Side-chain substitutions in a nanobody directed at an EthD domain-containing protein

The target is an EthD domain-containing protein from Pseudomonadota: MKHLCVVLTEPTQGKAAEFDSYYENVHLDEVLATTGWESAQRFVLTDQNGQKYPLPYLALYEIEAPAPSVVIRKMNDTRAKRPQSESLNRRPAAVWVFSATGPKHRRKADPG

The starting nanobody, numbered sequentially along its chain, is: EVQLVESGGGLVQAGGSLRLSCVASGITFDSNSNAWYRQPPGNERDWVATINSKGIFYADSVKGRFTVSRDNAKNTLYLQMNSLEPEDTATYYCWDLPHIIWGQGTLVTVSS

This is the structural model for those sequences.
Amino acid sequence: MKHLCVVLTEPTQGKAAEFDSYYENVHLDEVLATTGWESAQRFVLTDQNGQKYPLPYLALYEIEAPAPSVVIRKMNDTRAKRPQSESLNRRPAAVWVFSATGPKHRRKADPG
Amino acid sequence: EVQLVESGGGLVQAGGSLRLSCVASGITFDSNSNAWYRQPPGNERDWVATINSKGIFYADSVKGRFTVSRDNAKNTLYLQMNSLEPEDTATYYCWDLPHIIWGQGTLVTVSS
């Protein structure tokens, strides 16, 4: 079963460059290695329509697990043991887990 | 049994130098990510530097003063610390992916 872990963050004031380097080059790999999650990618908020997104940076993790409780347990079991950086402002940071409710939909290929 | 043993800490005057070592047993420092973290008195652990397959990355507060190196034949990670400042006072910890093991660390005290 596929899940997404959605992490919204911001840098500590005055540490944006360190935050970017740490997150991209160190943190994503530490999360994947300690959790066994499948993949990770970072995104930045560049546009929005509707309600405002609360924080400007997204880390998106793709996870294969039999149930959402397995994802949450793994996150909790590994979080206290993972290293930290002061460049990440942890106070407003937020984490959500979403589980797939159906198969992936794809654009129909041209008739051949 | 996997163990990481830090050494080389001590008392040094500001402007001085120290070289820390981390010897691994039960694992091999080959292509894994290895890092140094430090915990100042009364504070949380903070990222110092990482060596991984992408390169070598440093926190802004230590760039130009600290150098990480790894000797895979000796299974040892090093931290060369130059131009030490009182703010560098901390217990220094070695870290290895994917192992979530912290040793006792090695104390560095920088006097003004």

All structures and binding outcomes described here come from computational prediction, not from measurement.

The first design puts phenylalanine in place of the nanobody's Asn52 and valine in place of Pro98, and it ranks far lower than the starting sequence. Asn52, in CDR2, hydrogen-bonds to the backbone of target Asn25, which a phenyl ring cannot do. Pro98, in CDR3, only grazes target Ala33. The variant has no reliable docked position, and either substitution could be responsible.

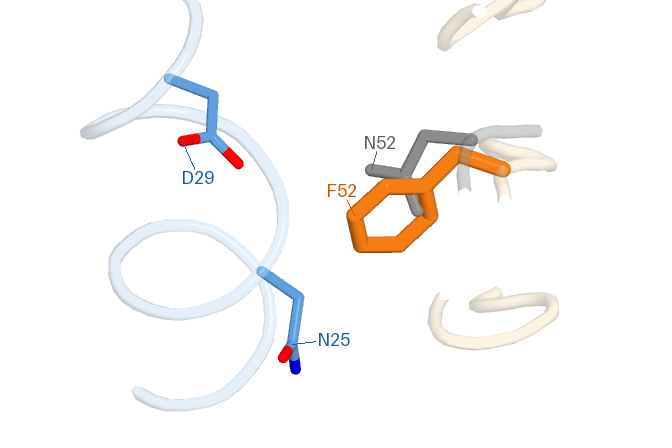
Phenylalanine in place of Asn52 near target Asn25 and Asp29, with the old side chain gray, the new one orange and target residues blue. Dashes in these pictures mark polar contacts in a single prediction; the text follows the consensus of the predictions, so the two can differ.

Leucine in place of Phe57 is predicted to weaken binding. The CDR2 phenylalanine rests against target Asn25, and with leucine the model no longer settles on an arrangement of the two proteins. Both side chains are hydrophobic, so the ring's flat face may be what matters.

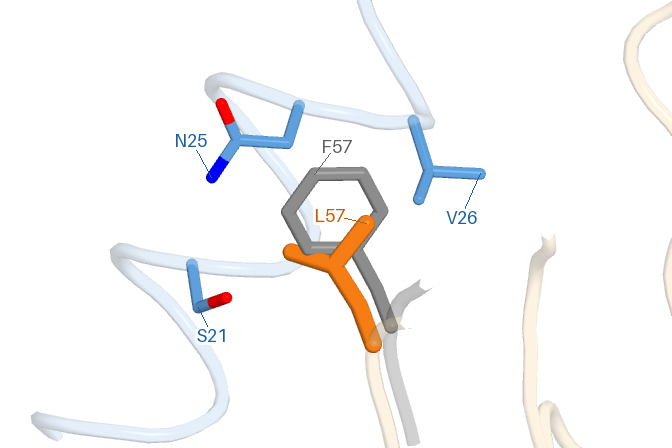
Leucine in place of Phe57, with target Ser21, Asn25 and Val26.

With serine in place of Asn52 and tryptophan in place of Phe57, the modelled interaction gets weaker and the docking becomes uncertain. Both original residues engage target Asn25. Serine may be too short to reach its backbone, or tryptophan too broad to lie against it; the pair does not distinguish these possibilities.

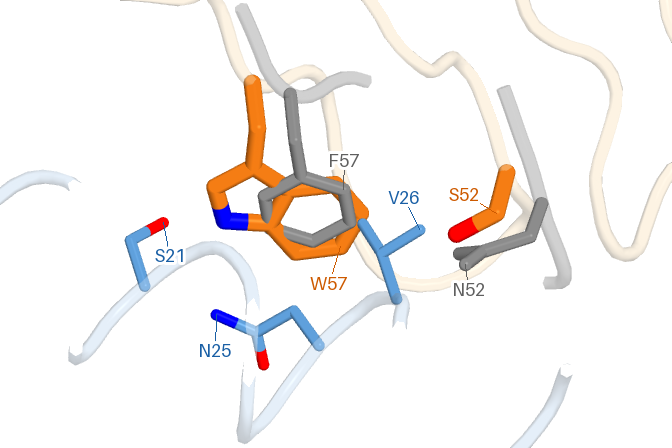
Tryptophan in place of Phe57 and serine in place of Asn52, with target Ser21, Asn25 and Val26.

Leucine in place of Thr50, combined with asparagine in place of Trp95, is computed to be highly unfavorable. Thr50 in CDR2 lies against target Val26, and Trp95 in CDR3 against target Pro83. Aromatic rings pair well with proline, and a small amide offers little of that surface, though the larger residue at 50 may also contribute. No dependable complex emerges.

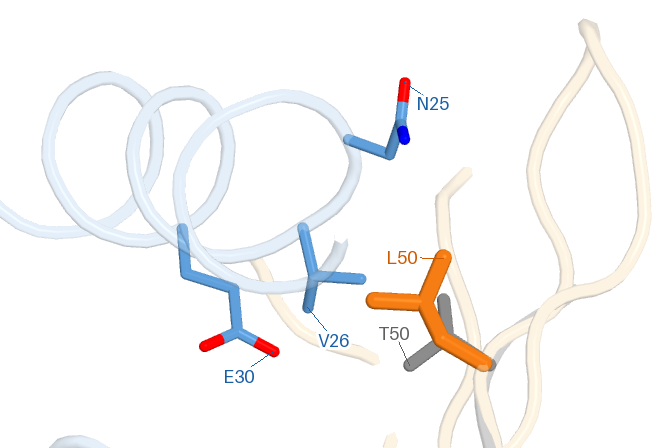
Leucine in place of Thr50, overlaid on the earlier design's pose, with target Asn25, Val26 and Glu30.

A design with isoleucine in place of Thr50 and tyrosine in place of Leu97 is far inferior by the score. Leu97, in CDR3, fits against Glu30 and Ala33 of a target helix, while Thr50 covers target Val26. Both replacements are larger, so crowding is plausible, but the model cannot place the variant well enough to show it.

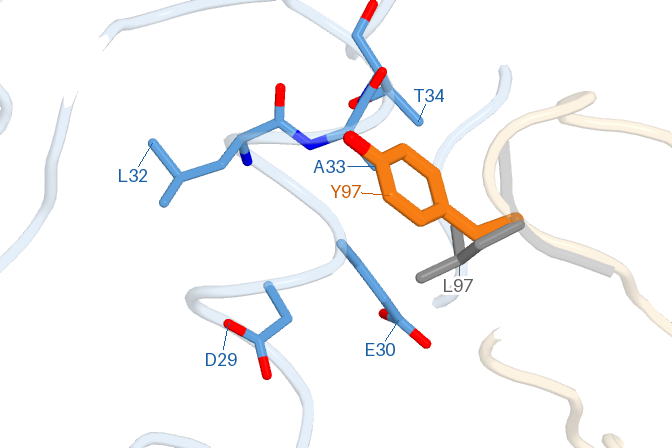
Tyrosine in place of Leu97, overlaid on the earlier design's pose, with target Asp29, Glu30, Leu32, Ala33 and Thr34.

Leucine in place of Trp95 and threonine in place of Ile100 together rank much lower, leaving the binding geometry unresolved. The pair removes the indole from target Pro83 and shortens a CDR3 side chain that touches target Thr34 and Lys81. Their separate effects are unknown.

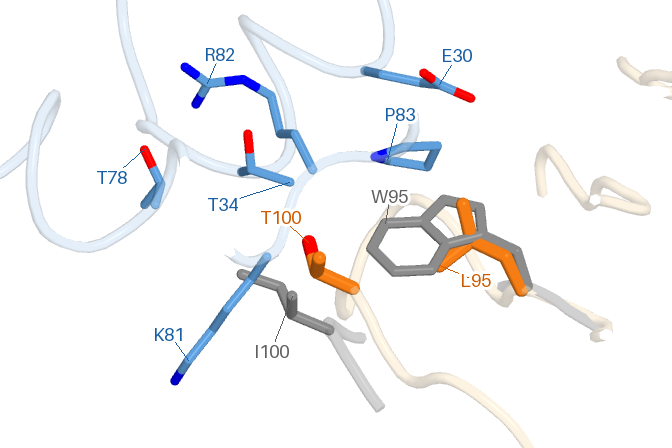
Threonine in place of Ile100 and leucine in place of Trp95, overlaid on the earlier design's pose, with target residues including Thr34, Lys81 and Pro83.

Histidine in place of Asn52 is predicted to weaken binding greatly. The asparagine's hydrogen bond to the backbone of target Asn25 gives way to a complex the model cannot define. Histidine can also donate a hydrogen bond, so this single substitution suggests that the site depends on the amide's particular size and geometry.

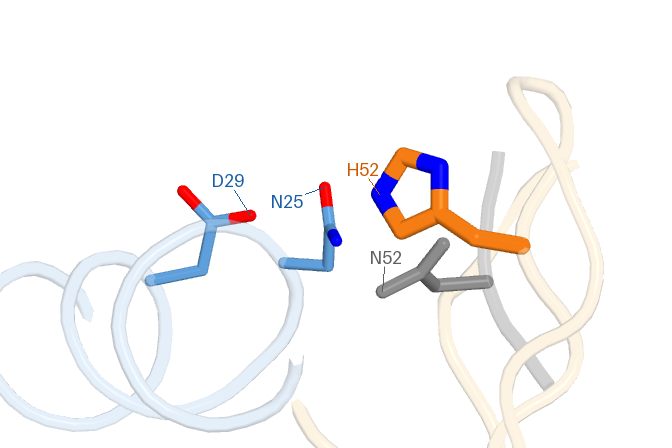
Histidine in place of Asn52, with target Asn25 and Asp29.

With glycine in place of Ile100, the modelled interaction gets much stronger, and this becomes the working design. Glycine gives up the isoleucine's contacts with target Thr34 and Lys81 and makes no lasting ones of its own. Elsewhere, the nanobody's Trp47 gains contact with target Glu18, and its Phe57 with target Val26. Trp47 also loses its contact with Val26 and its backbone hydrogen bond to target Gln84, while the nanobody's Tyr37 loses a hydrogen bond to target Glu30. This exchange does not by itself explain so large a gain. Removing the side chain, or allowing CDR3 more backbone freedom, may let the nanobody seat itself differently.

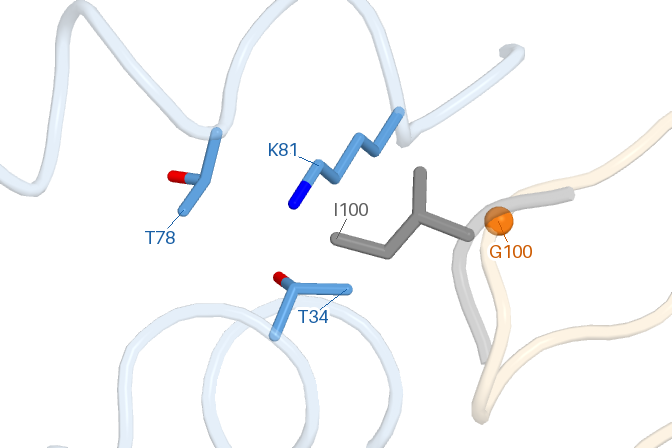
Glycine in place of Ile100, with target Thr34, Thr78 and Lys81.

Tyrosine in place of Phe57 ranks lower than the working design, which now carries Gly100. The new ring lies against target Asn25 and Val26 just as the old one does. The nanobody's Trp47 regains target Val26, but its Asp46 comes close to the like-charged target Glu18. That repulsion, or a hydroxyl without a partner on the target, may account for the loss.

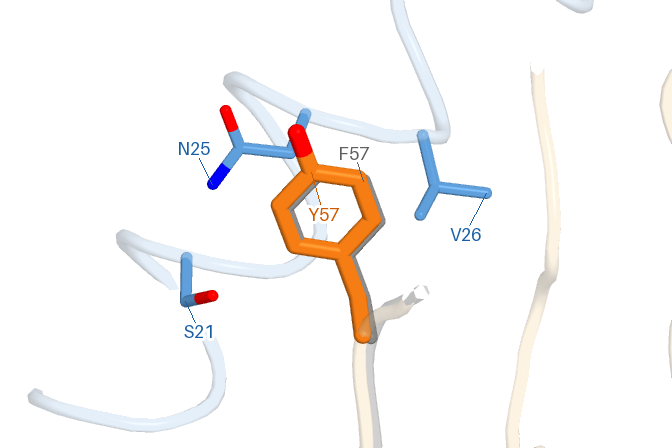
Tyrosine in place of Phe57, with target Ser21, Asn25 and Val26.

Serine in place of Phe57 is computed to be very unfavorable, and the nanobody's placement becomes doubtful. A side chain this short probably cannot cover target Asn25 and Val26 as the ring does.

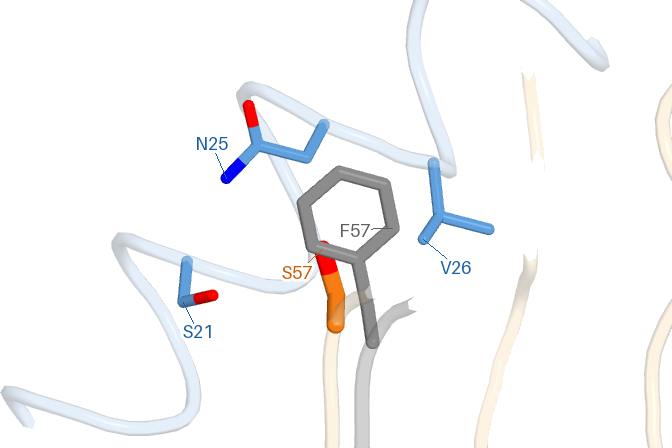
Serine in place of Phe57, with target Ser21, Asn25 and Val26.

Leucine in place of Phe57, this time alongside Gly100, ranks far lower. The ring's contacts with target Asn25 and Val26 are replaced by no well-defined interface. Leucine thus falls short in both backgrounds, which suggests that hydrophobicity alone does not satisfy this position.

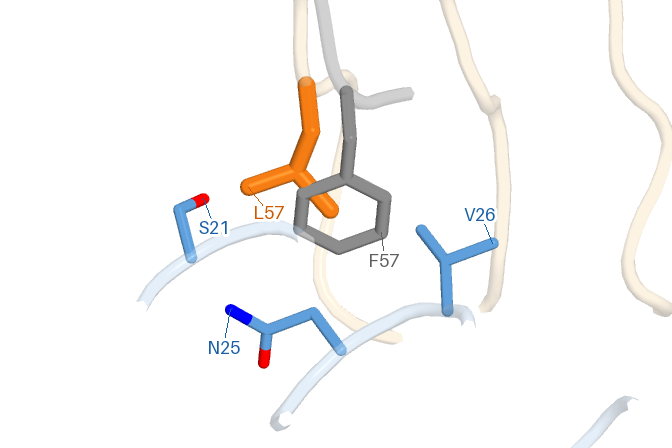
Leucine in place of Phe57 in the Gly100 background, with target Ser21, Asn25 and Val26.

Asparagine in place of Thr50 with glutamate in place of Lys54 makes the modelled interaction much weaker, and no trustworthy docking remains. Lys54, in CDR2, forms a salt bridge with target Asp29, so glutamate would turn attraction into repulsion. Asparagine also lacks the methyl group that suits threonine to target Val26. Either change could be costly.

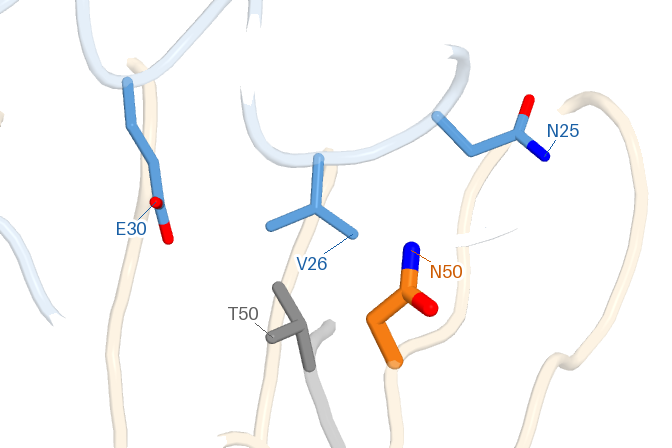
Asparagine in place of Thr50, with target Asn25, Val26 and Glu30.

Glutamine in place of Asn34 and glutamate in place of Pro98 are together predicted to strengthen binding, and both join Gly100 in the working design. Neither position, in CDR1 and CDR3 respectively, holds a persistent contact with the target before or after, so contacts do not explain the gain. An effect on loop conformation is possible, but neither substitution can be credited alone.

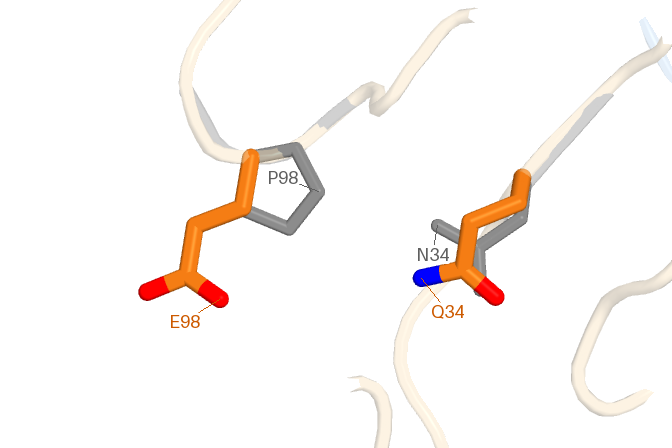
Glutamine in place of Asn34 and glutamate in place of Pro98, with no target residue near enough to be drawn.

Arginine in place of Thr50, paired with phenylalanine in place of Trp95, is markedly inferior by the score and yields no credible complex. In the working design, Trp95 spans target Glu30 and Pro83, which a smaller ring may not manage. Arginine brings a long, charged chain to the spot where threonine meets the nonpolar target Val26. The two effects cannot be separated.

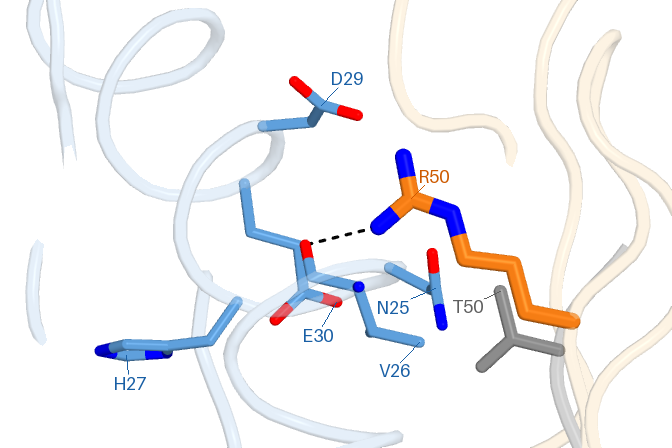
Arginine in place of Thr50, with target Asn25, Val26, His27, Asp29 and Glu30.

Threonine in place of Ala59 leaves the ranking essentially unchanged and is not carried forward. The CDR2 alanine only brushes target Glu18, whereas threonine hydrogen-bonds to it. A new hydrogen bond need not be a net gain, and this one may simply replace bonds that both groups would otherwise make with water.

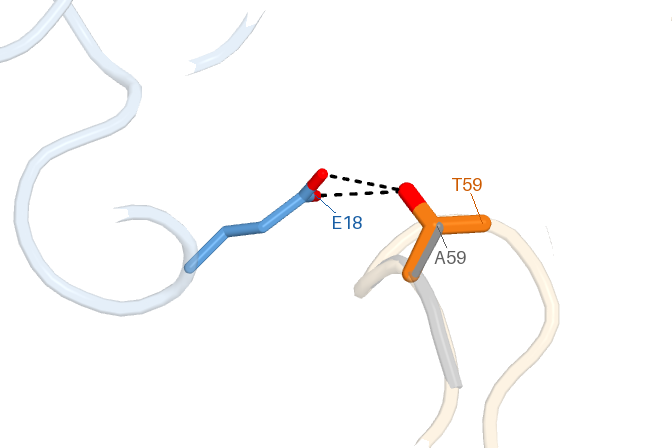
Threonine in place of Ala59, with target Glu18.

A design with valine in place of Phe57 and phenylalanine in place of Leu97 ranks far lower, and its orientation on the target is uncertain. It shrinks the side chain over target Asn25 and Val26 and enlarges the one against target Glu30 and Ala33. Given the other results at 57, losing that ring could be sufficient, so the pair says little about position 97.

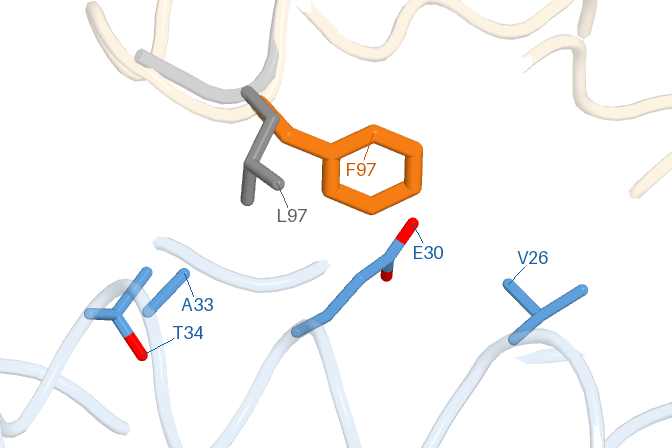
Phenylalanine in place of Leu97, overlaid on the earlier design's pose, with target Val26, Glu30, Ala33 and Thr34.

Asparagine in place of Phe57 is predicted to weaken binding. It stays against target Asn25 and adds a hydrogen bond to it, but loses the contact with target Val26. The flat amide seems to substitute partly for the ring, without making up for the lost nonpolar surface.

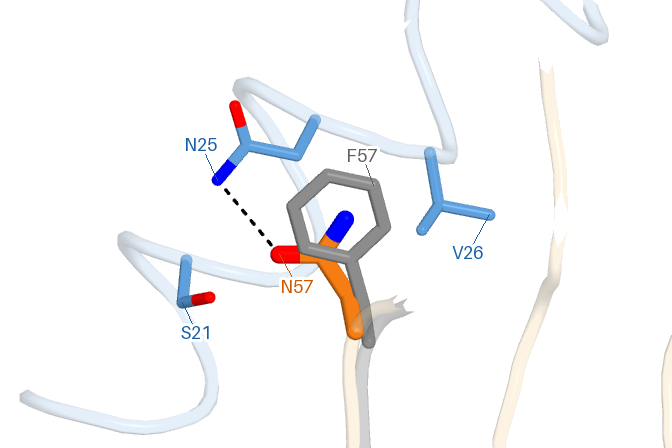
Asparagine in place of Phe57, with target Ser21, Asn25 and Val26.

The best design overall carries glutamine in place of Asn34, glutamate in place of Pro98 and glycine in place of Ile100. It ranks far higher than the starting nanobody, and its interface is predicted with confidence.

Its sequence is: EVQLVESGGGLVQAGGSLRLSCVASGITFDSNSQAWYRQPPGNERDWVATINSKGIFYADSVKGRFTVSRDNAKNTLYLQMNSLEPEDTATYYCWDLEHGIWGQGTLVTVSS

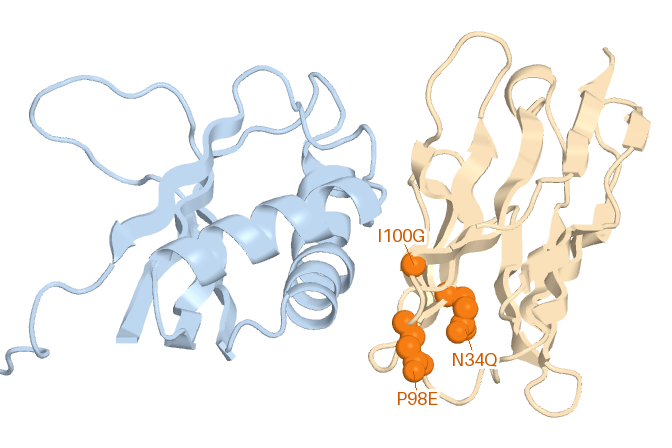
The final complex, with the target pale blue, the nanobody pale orange and the side chains that differ from the start shown as orange spheres.

The predictions favor a binder whose CDR2 closely fits the helical surface around target Asn25 and Val26. The clearest preferences are phenylalanine at binder position 57, covering both residues, and asparagine at 52, bonding to the Asn25 backbone. They also favor keeping the compact Thr50 against target Val26, the positive Lys54 opposite target Asp29, the broad Trp95 over target Glu30 and Pro83, and the aliphatic Leu97 against target Glu30 and Ala33, although these four are changed only in pairs.

The framework supplies the rest of the modelled interface and is never varied. Its Tyr37 and Trp102 flank target Pro83, and Trp47 lies against target Glu18, Tyr22 and Ser85. Its Glu44 forms a salt bridge with target Arg90, while Asp46 and Asp60 make backbone-mediated hydrogen bonds with target Glu86 and Glu18, respectively, despite the like charges.

Away from these contacts, the predictions favor glycine over isoleucine at binder position 100, and Gln34 with Glu98 as a pair. They disfavor smaller, aliphatic or polar replacements for Phe57, even tyrosine, and a ring at 52. Added hydrogen bonds at 57 or 59 bring no computed advantage, and the gains all come from positions that end up with no steady hold on the target.